Biochemist: The target is the acyl carrier protein from Pinirhizobacter, possibly a single domain of it, with the sequence MSTIPAEALSNDDILARLKDVLHETFEIDPAKVTPEAHLFTDLELDSIDAIDLAIQVQDMTGARIKPEDFKSVRTVGDVVATVRALIER
The starting binder is a nanobody, numbered here straight along the chain: QVQLVESGGGVVQPGRSLRLSCAASGSLSSFVIIGWYRQAPGKQRELVASIITIFDEKNYADSVKGRFTISRDNSKNTMYLQMNSLKPEDTAVYYCYAIKLDPRPGSRAERYYYWGQGTQVTVSS

The predicted pose of the binder on its target:
Amino acid sequence: MSTIPAEALSNDDILARLKDVLHETFEIDPAKVTPEAHLFTDLELDSIDAIDLAIQVQDMTGARIKPEDFKSVRTVGDVVATVRALIER
Amino acid sequence: QVQLVESGGGVVQPGRSLRLSCAASGSLSSFVIIGWYRQAPGKQRELVASIITIFDEKNYADSVKGRFTISRDNSKNTMYLQMNSLKPEDTAVYYCYAIKLDPRPGSRAERYYYWGQGTQVTVSS
């Protein structure tokens, strides 16, 4: 499964994949991973975790992340929107 | 196994420039953060400048903004600190440092911190 068309992935599909990453890499209970969950306060990620997450998103999308892409990211929903934007580039 | 080696320190007069180099034994692009700390006698080690490598984002301590520039040359696995308009308060041992992430199945990546041995910079008349 090397390529999935962007129009075939819903925001719910992206959220589900993010839940897997957050669970498998960061040991976060998937039940905590809602679009409203704040990365630093609710999920308790630190700044190095945020860099690691950015690398995971790069790997997921195959697209290079720029500082602008992550500048306003605070919640899981913000990450979903970032992933969507990178896929559509 | 990763080693960081600083060079370029010395004694200079106020207002002059120095360029510090830090050569890595491995690939600089494998680190998530690279940069420089300094420690003056009787003071705590403080951040001078850093690069978040995935973003190529450079950060500076307020005390050095506009005077110091961090850079890197990935082809030589070397980072640099250009220090202009040096002041006596810049006198310190300067350390390069780097952070590497090593992924682990089912857990957070391991964090490895690497430090150079330090190079002395002395600014005095």
């Amino acid at each position: 499964m090397s390529t999935i068309p962007a129009e075939a992935l819903s925001n719910d599909d992206i959220l589900a994949r993010l839940k897997d990453v957050l669970h498998e890499t960061f040991e976060i209970d998937p039940a905590k991973v809602t679009p409203e969950a704040h990365l630093f306060t609710d999920l308790e990620l630190d700044s190095i975790d945020a860099i690691d997450l950015a690398i995971q998103v790069q790997d997921m999308t195959g697209a290079r992340i720029k500082p602008e892409d992550f500048k306003s990211v605070r919640t899981v929903g913000d990450v979903v929107a970032t992933v969507r934007a990178l896929i559509e580039r | 196994q990763v080693q960081l080696v600083e060079s370029g320190g010395g004694v200079v007069q106020p207002g002059r420039s120095l360029r510090l180099s830090c050569a890595a034994s491995g690939s600089l692009s494998s680190f998530v953060i690279i940069g420089w700390y300094r420690q003056a006698p009787g003071k705590q080690r403080e951040l001078v400048a850093s690069i978040i490598t995935i973003f190529d984002e450079k950060n500076y301590a307020d005390s050095v903004k506009g005077r110091f520039t961090i850079s890197r040359d990935n082809s030589k696995n070397t980072m640099y600190l250009q220090m202009n308009s040096l002041k006596p308060e810049d006198t310190a041992v300067y350390y390069c440092y780097a952070i590497k992430l090593d992924p682990r199945p089912g857990s957070r990546a391991e964090r490895y911190y690497y430090w150079g041995q330090g190079t002395q910079v002395t600014v005095s008349s």
Structures and binding effects alike are computed, not measured, so read every outcome as a prediction.

Biochemist: First, I99R, in CDR3. Would that substitution be considered an affinity-maturing change?

Structural biologist: No, it is predicted to erode affinity, and by a large margin. In the starting design, the binder's I99 makes only slight contact with the target's I48. With R99, the model finds no binding arrangement it can trust. A charged side chain is a poor match for a greasy neighbor like I48, which may contribute, but so small a lost contact doesn't explain so large a drop. The starting design remains the incumbent.

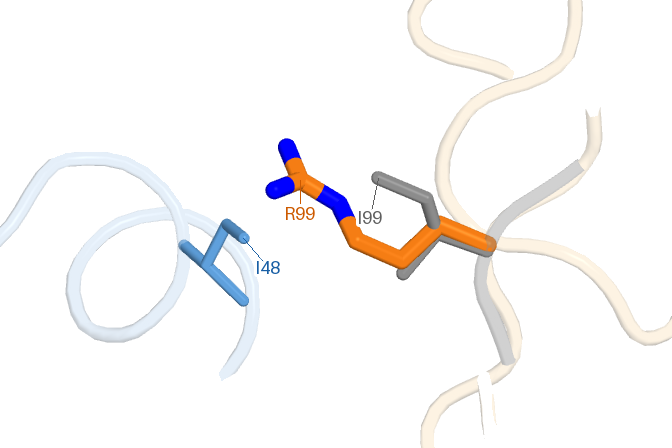
Close-up of I99R near the target's I48, with the old side chain in gray, the new one in orange and the target in blue; the mutant is laid onto the earlier design's pose. Throughout, dashed lines are the polar contacts of just the one model drawn; the text counts only contacts that most of the models share.

Biochemist: Next is F55K, in CDR2. Is this mutant predicted to bind the target more strongly?

Structural biologist: No, it appears to bind far more weakly in the predictions. The binder's F55 lies against the target's I65, K66, P67 and F70, a largely hydrophobic surface. K55 leaves the model without a dependable pose. The likely reason is that lysine gives up the broad aromatic face that covered those residues, and puts a positive charge there instead. The incumbent is unchanged.

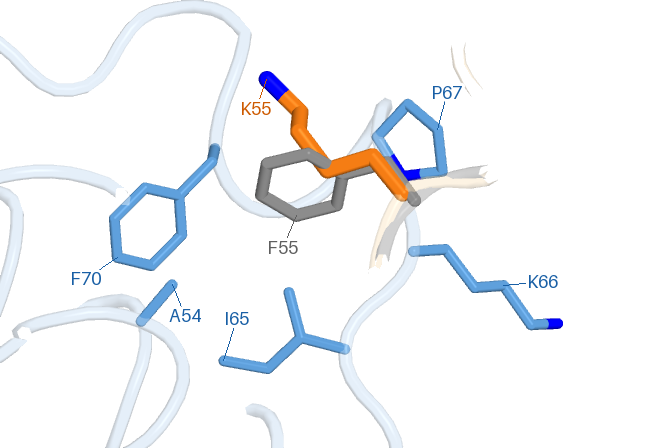
Close-up of F55K, with the target's A54, I65, K66, P67 and F70 drawn and the mutant laid onto the earlier design's pose.

Biochemist: Back in CDR3, R111F swaps a charged side chain for an aromatic one. Does it improve binding to the target?

Structural biologist: No, it is predicted to make binding much worse. The binder's R111 forms salt bridges with the target's D46 and D49 while its chain rests on I48. F111 could still offer I48 a hydrophobic partner, yet the modelled complex no longer settles into a credible arrangement. I infer that the positive charge matters here, because phenylalanine has nothing to pair with two aspartates. The starting design stays in place.

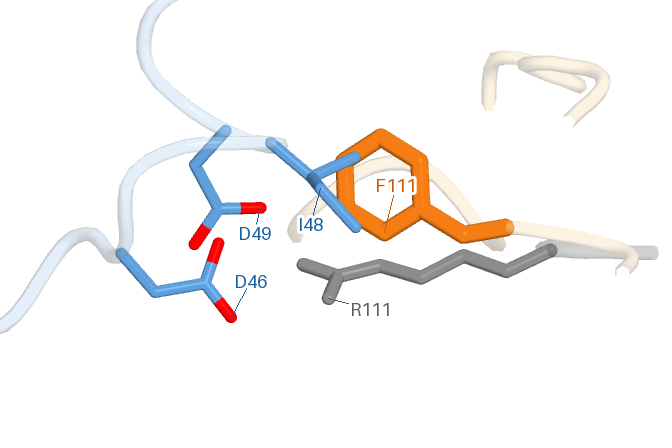
Close-up of R111F, with the target's D46, I48 and D49 drawn and the mutant laid onto the earlier design's pose.

Biochemist: Consider I54R in CDR2. The binder's I54 sits against the target's A54 and I55. Would this be an affinity-maturing change?

Structural biologist: Yes, it is predicted to mature affinity. R54 keeps its packing on the target's I55, gives up A54, and adds a salt bridge with D59. Nearby, the binder's F55 now also touches I55, and its E57 touches P67. A plausible reading is that a long side chain with a charged end can cover I55 and still satisfy a polar partner beyond it. This mutant becomes the incumbent.

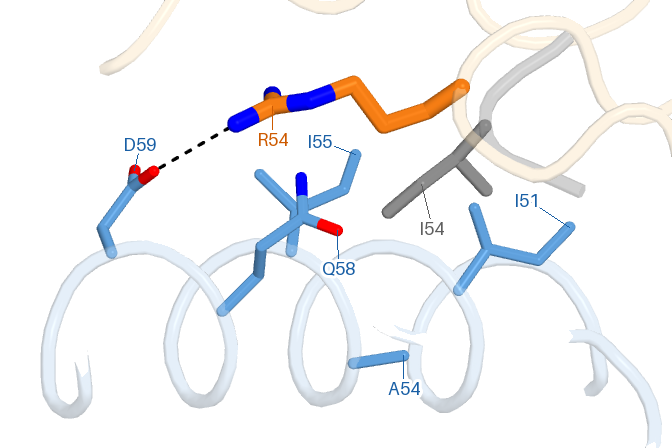
Close-up of I54R, with the target's I51, A54, I55, Q58 and D59 drawn.

Biochemist: With R54 carried forward, take F55A. Is that mutant predicted to bind more strongly?

Structural biologist: No, it appears to bind far more weakly in the predictions. In this incumbent, the binder's F55 covers the target's A54, I55, I65 and F70. Alanine is hydrophobic too, but it is much smaller, and the model can't place the mutant with any confidence. Since lysine also fails at this position in the predictions, the shared loss is the large aromatic ring, which is probably what this surface needs. The R54 design stays.

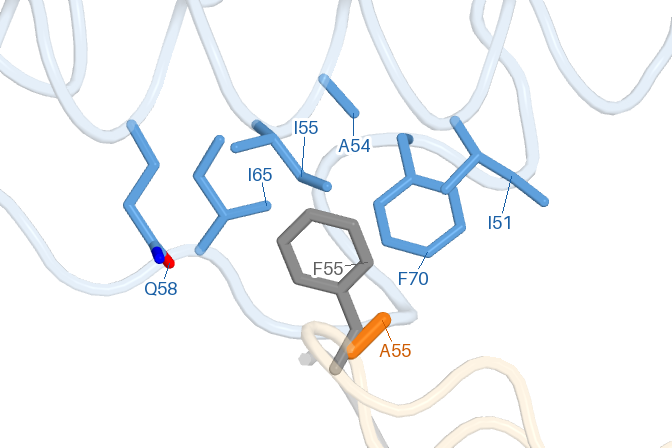
Close-up of F55A, with the target's I51, A54, I55, Q58, I65 and F70 drawn and the mutant laid onto the earlier design's pose.

Biochemist: R111F again, now alongside R54. Does it improve binding to the target in this background?

Structural biologist: No, the prediction is again much worse binding. R111 was still bridging the target's D46 and D49 and resting on I48, and F111 again yields no pose worth trusting. The new arginine at position 54 bonds with a different target residue, D59, so it offers no obvious replacement for the charge lost at 111. The incumbent keeps R111.

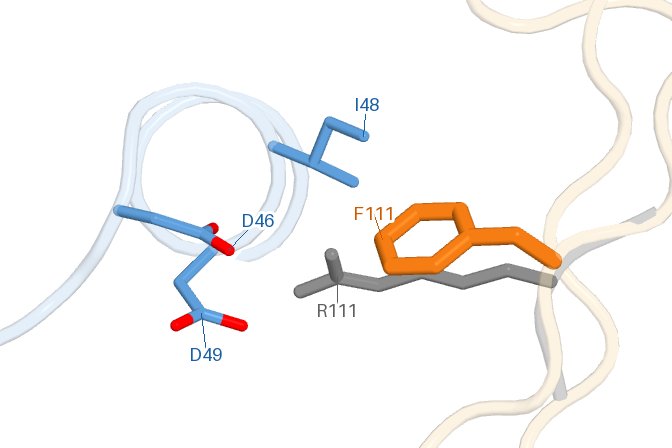
Close-up of R111F in the R54 background, with the target's D46, I48 and D49 drawn and the mutant laid onto the earlier design's pose.

Biochemist: P103H is in CDR3, where the binder's P103 has no lasting contact with the target. Would it be an affinity-maturing change?

Structural biologist: Yes, affinity is predicted to mature. H103 hydrogen-bonds to the target's D52 and packs against it, so an idle position gains a role. The loop's backbone bonding also changes: G106 pairs with the target's E24, while R108 trades its backbone pairing with T25 for a backbone hydrogen bond to E27. The simplest inference is that a polar side chain suits the acidic D52 better than proline, which has no polar group to offer it. H103 joins R54 in the incumbent.

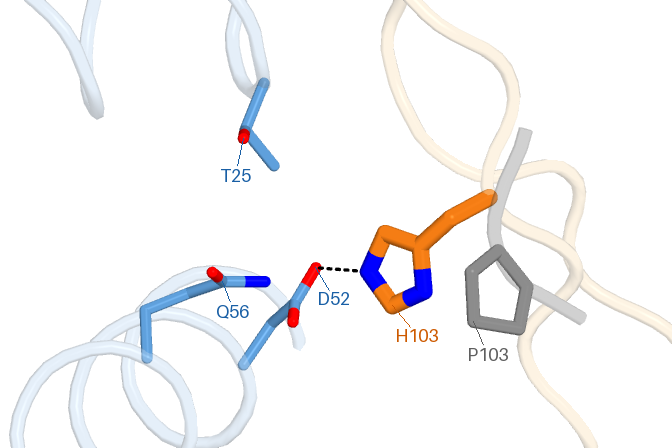
Close-up of P103H, with the target's T25, D52 and Q56 drawn.

Biochemist: Now R111F with both R54 and H103 present. Is this mutant predicted to bind more strongly?

Structural biologist: No, it appears to bind far more weakly in the predictions. The same contacts are at stake, namely the salt bridges to the target's D46 and D49 and the packing on I48, and the model once more reaches no convincing pose. H103 engages D52, not those two aspartates, so they would still be left without their positive partner. The incumbent doesn't change.

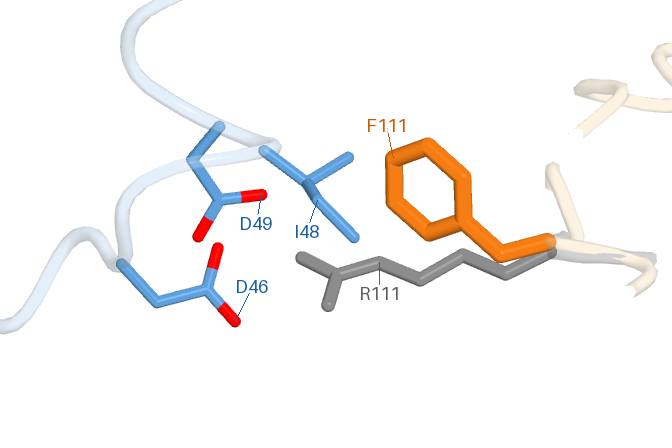
Close-up of R111F in the R54 and H103 background, with the target's D46, I48 and D49 drawn and the mutant laid onto the earlier design's pose.

Biochemist: Here two substitutions arrive together: E57D in CDR2 and S107R in CDR3. Does the pair improve binding to the target?

Structural biologist: Yes, it is predicted to. The binder's E57 rested on the target's P67 and F70; D57 keeps P67, loses F70 and gains a salt bridge with K71. At 107, the serine's backbone pairing with E24 gives way to light contact between R107 and the target's E24, T25 and E27. Opposite charges at both sites could help, but the two changes were never separated, so neither can claim the gain. Both carry forward.

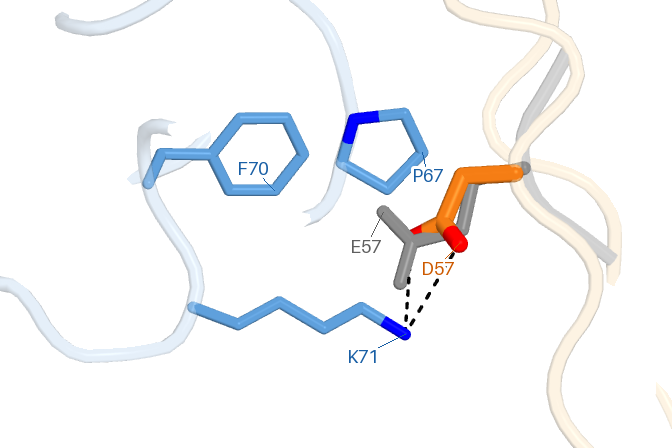
Close-up of E57D, with the target's P67, F70 and K71 drawn.

Biochemist: Another pair: V32D in CDR1 with G106I in CDR3. Would these be affinity-maturing together?

Structural biologist: No, they are predicted to erode affinity badly. V32 had slight contact with the target's I51 and I55, and D32 still packs on I55. G106 sat lightly by E24 and E27, whereas I106 has no lasting target contact. Elsewhere, the binder's R108 moves its salt bridge from D49 to E27, A109 forms a backbone pair with T25, and I33 reaches I48. An acid among isoleucines is a poor match, but the contacts don't show which substitution does the damage. Neither is kept.

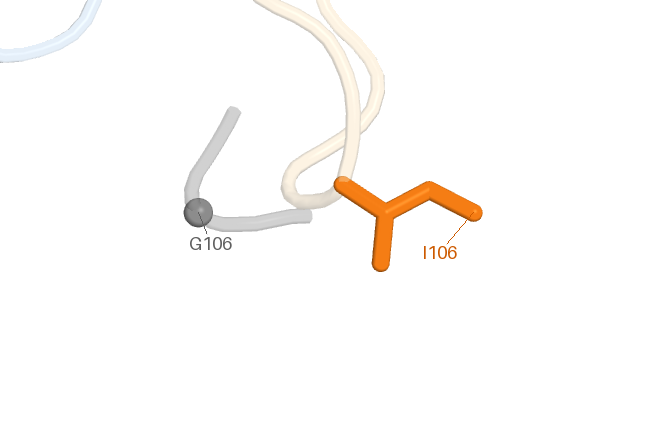
Close-up of G106I, with the old binder laid onto the new pose and no target residue close enough to be drawn.

Biochemist: What about R111W, a larger aromatic in the arginine's place? Is it predicted to bind more strongly?

Structural biologist: No, the mutant appears to bind far more weakly in the predictions. R111 still bridges the target's D46 and D49 and lies along I48, and W111 leaves no reliable placement. Tryptophan has more surface than phenylalanine, yet it fares no better in kind. What both lack is arginine's positive charge, which remains the likeliest explanation. R111 stays.

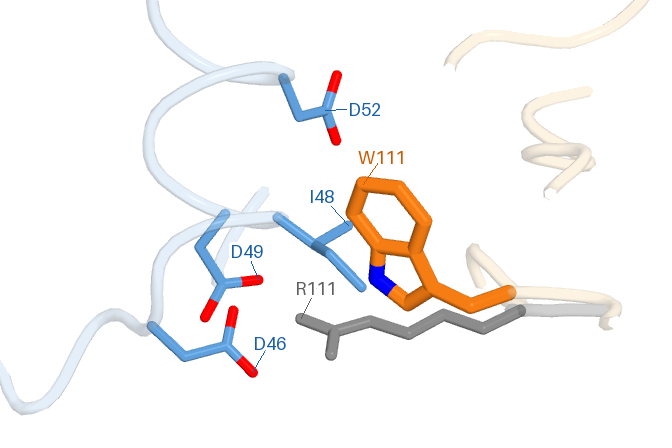
Close-up of R111W, with the target's D46, I48, D49 and D52 drawn and the mutant laid onto the earlier design's pose.

Biochemist: Next is R54W in CDR2, replacing the arginine that packs on the target's I55 and bridges D59. Does it improve binding?

Structural biologist: No, it is predicted to make binding much worse, even though W54 touches more of the target: I51, A54, I55, I65, P67 and F70. The whole pose shifts. The binder's I33 and V32 now lean on I48, V32 also meets I51, and I33 and I52 lose their packing on I51. The salt bridge with D59 is gone too. The extra hydrophobic contact evidently doesn't compensate, though the contacts alone don't say why the penalty is so large. R54 is retained.

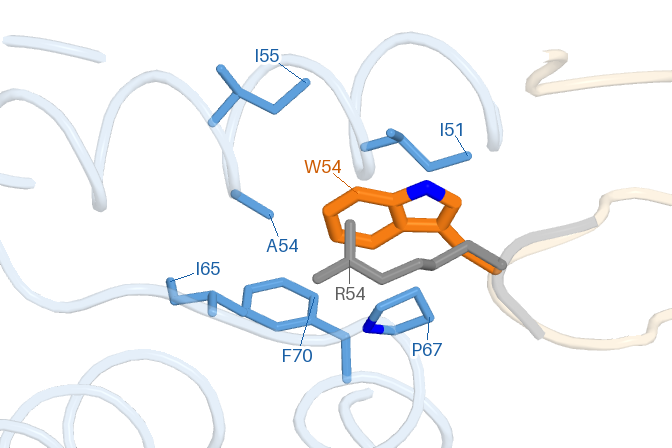
Close-up of R54W, with the target's I51, A54, I55, I65, P67 and F70 drawn and the old binder laid onto the new pose.

Biochemist: H103G removes the side chain that meets the target's D52. Would that be an affinity-maturing change?

Structural biologist: No, it is predicted to erode affinity. G103 has no lasting contact with the target, so both the hydrogen bond and the packing on D52 disappear. The binder's R108 regains its backbone pairing with T25, but that doesn't offset the loss. Proline and glycine both leave D52 unattended, which supports the inference that histidine's side chain is useful here. The incumbent keeps H103.

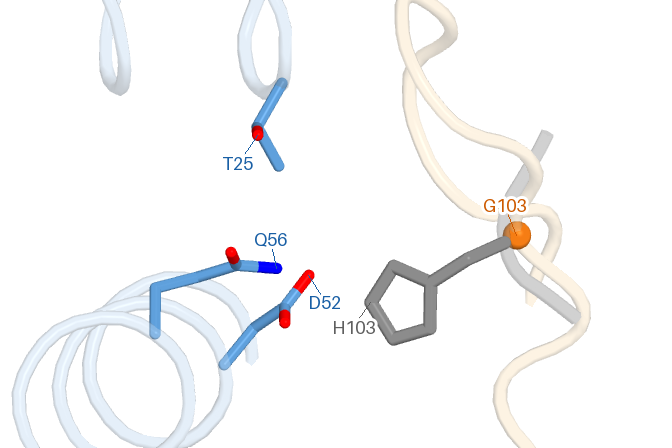
Close-up of H103G, with the target's T25, D52 and Q56 drawn.

Biochemist: R54E reverses the charge at a position now bridged to the target's D59. Is this mutant predicted to bind more strongly?

Structural biologist: Yes, it appears to bind more strongly in the predictions. E54 still packs on the target's I55, but it exchanges the salt bridge with D59 for a hydrogen bond to Q58. So a positive charge isn't essential here; a polar side chain that covers I55 and finds a polar partner seems to suit the site. Why glutamate should surpass arginine isn't clear from the contacts. E54 replaces R54 in the incumbent.

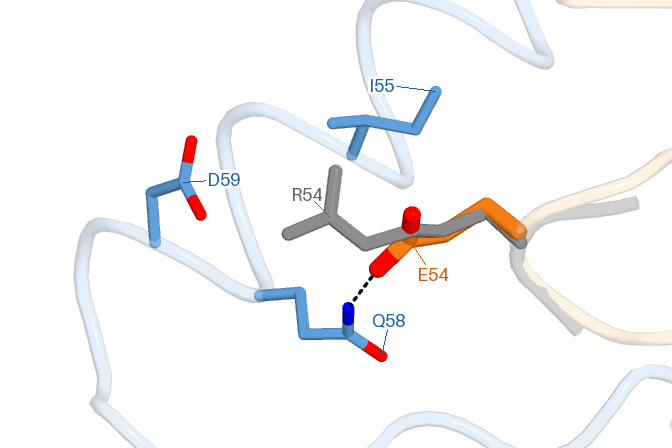
Close-up of R54E, with the target's I55, Q58 and D59 drawn.

Biochemist: R107Y, in CDR3, changes a residue whose backbone pairs with the target's E24. Does it improve binding?

Structural biologist: No, it is predicted to make binding worse. Y107 keeps that backbone pairing, and the binder's F55 even gains contact with P67, so the listed contacts don't account for the decline. One possibility is charge: arginine is positive near the acidic E24 and E27, and tyrosine is neutral. R107 remains.

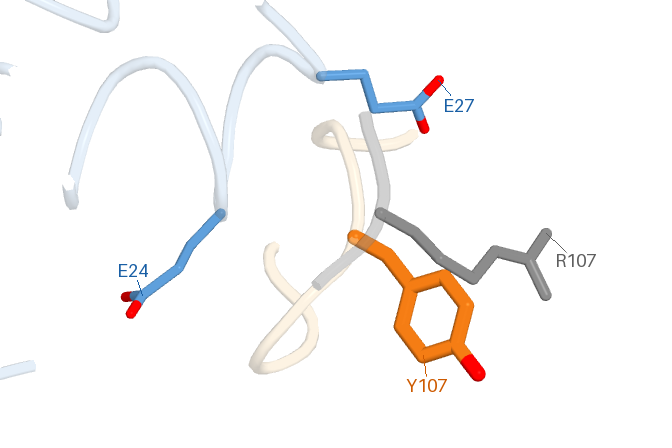
Close-up of R107Y, with the target's E24 and E27 drawn.

Biochemist: L101S puts a small polar side chain where the binder's L101 packs on the target's I48 and D52. Would it be affinity-maturing?

Structural biologist: No, affinity is predicted to erode. S101 gains a hydrogen bond to D52 but loses the packing on both residues. The binder's V32 picks up I51, and I99 picks up I48, without making up the difference. Leucine's larger hydrophobic surface is probably the better match for I48. The incumbent keeps L101.

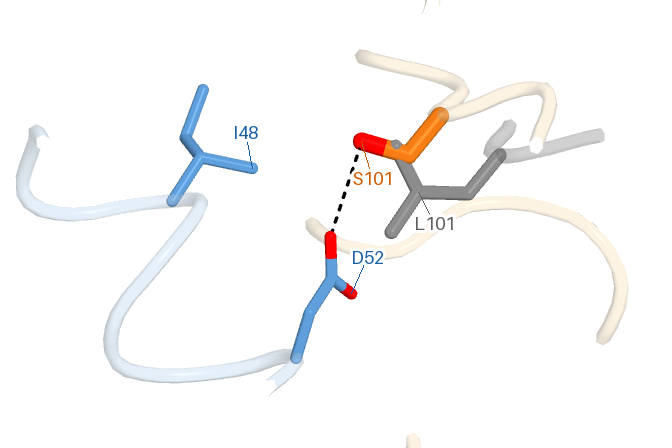
Close-up of L101S, with the target's I48 and D52 drawn.

Biochemist: V32A trims a CDR1 side chain that just grazes the target's I51 and I55. Is it predicted to bind more strongly?

Structural biologist: No, the mutant appears to bind more weakly in the predictions. A32 no longer has a lasting contact with the target. Alanine stays hydrophobic but is smaller, so losing even that modest coverage of the two isoleucines is a reasonable explanation. V32 stays.

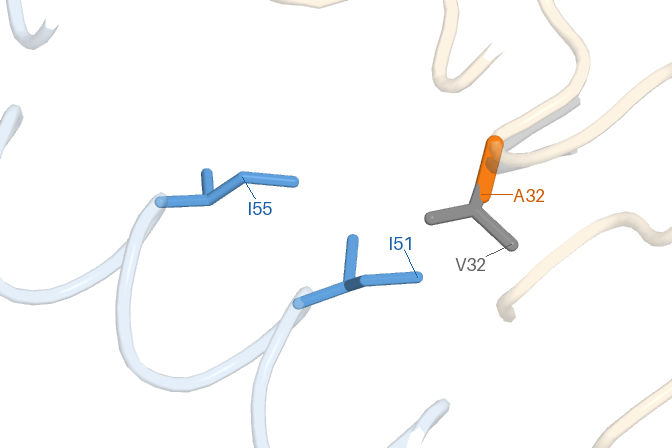
Close-up of V32A, with the target's I51 and I55 drawn.

Biochemist: And R108E, a charge reversal in CDR3. Does it improve binding to the target?

Structural biologist: No, it is predicted to make binding worse. The side chain of R108 forms a salt bridge with the target's D49 and a hydrogen bond to the backbone of F26. E108 loses both. The backbone hydrogen bond to E27 survives, but the new side chain now packs against E27, placing acid beside acid. That charge mismatch is the likely problem. The incumbent is unchanged.

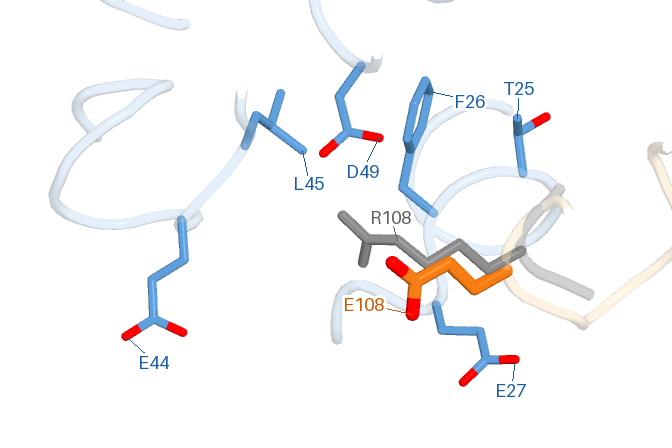
Close-up of R108E, with the target's T25, F26, E27, E44, L45 and D49 drawn.

Biochemist: Which design finishes as the overall best?

Structural biologist: The one carrying I54E, E57D, P103H and S107R, predicted to bind far better than the starting design, with a confidently modelled interface: QVQLVESGGGVVQPGRSLRLSCAASGSLSSFVIIGWYRQAPGKQRELVASIITEFDDKNYADSVKGRFTISRDNSKNTMYLQMNSLKPEDTAVYYCYAIKLDHRPGRRAERYYYWGQGTQVTVSS

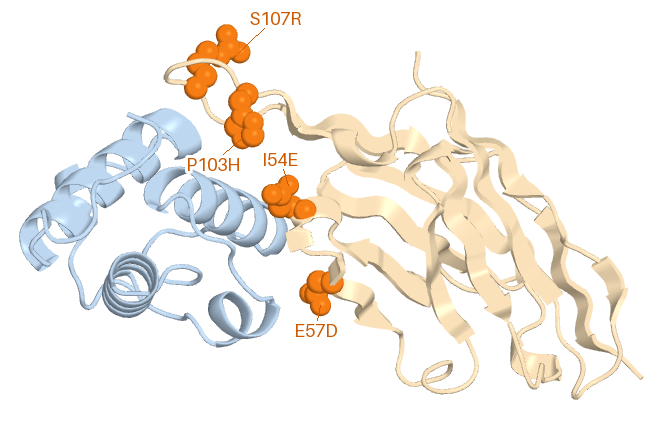
The whole final complex, with the target in pale blue, the binder in pale orange and the side chains that differ from the start as orange spheres.

Biochemist: So what does this target want from a binder?

Structural biologist: The predictions favor a hydrophobic center with charged and polar contacts around it. At 55, keep a large aromatic: F55 covers the target's A54, I55, I65 and F70, and both lysine and alanine are heavily penalized. L101 should stay hydrophobic and sizeable against I48, and V32 is favored over the smaller alanine. Avoid arginine at 99, although its contacts don't explain the full cost.

Biochemist: And the acidic side of the target?

Structural biologist: Keep arginine at 111 for D46 and D49; neither phenylalanine nor tryptophan substitutes for it. Keep arginine at 108 too, for D49 and the backbone of F26, and avoid an acid there. Histidine at 103 is favored for D52 over proline or glycine. Arginine at 107 is favored over tyrosine, but its advantage over serine was seen only alongside E57D.

Biochemist: That leaves the rest of CDR2 and the paired changes.

Structural biologist: At 54, the predictions favor a polar side chain that still packs on I55: glutamate ranks above arginine, arginine above isoleucine, and tryptophan is strongly disfavored despite its many contacts. D57 pairs with K71, though its own contribution is unproven. Avoid combining V32D with G106I, without assigning the blame to either. I33, I52 and N59 also touch the target in the final model, but no substitution tests them. The broad lesson is to match charge and shape locally, because more contact alone doesn't guarantee a better prediction.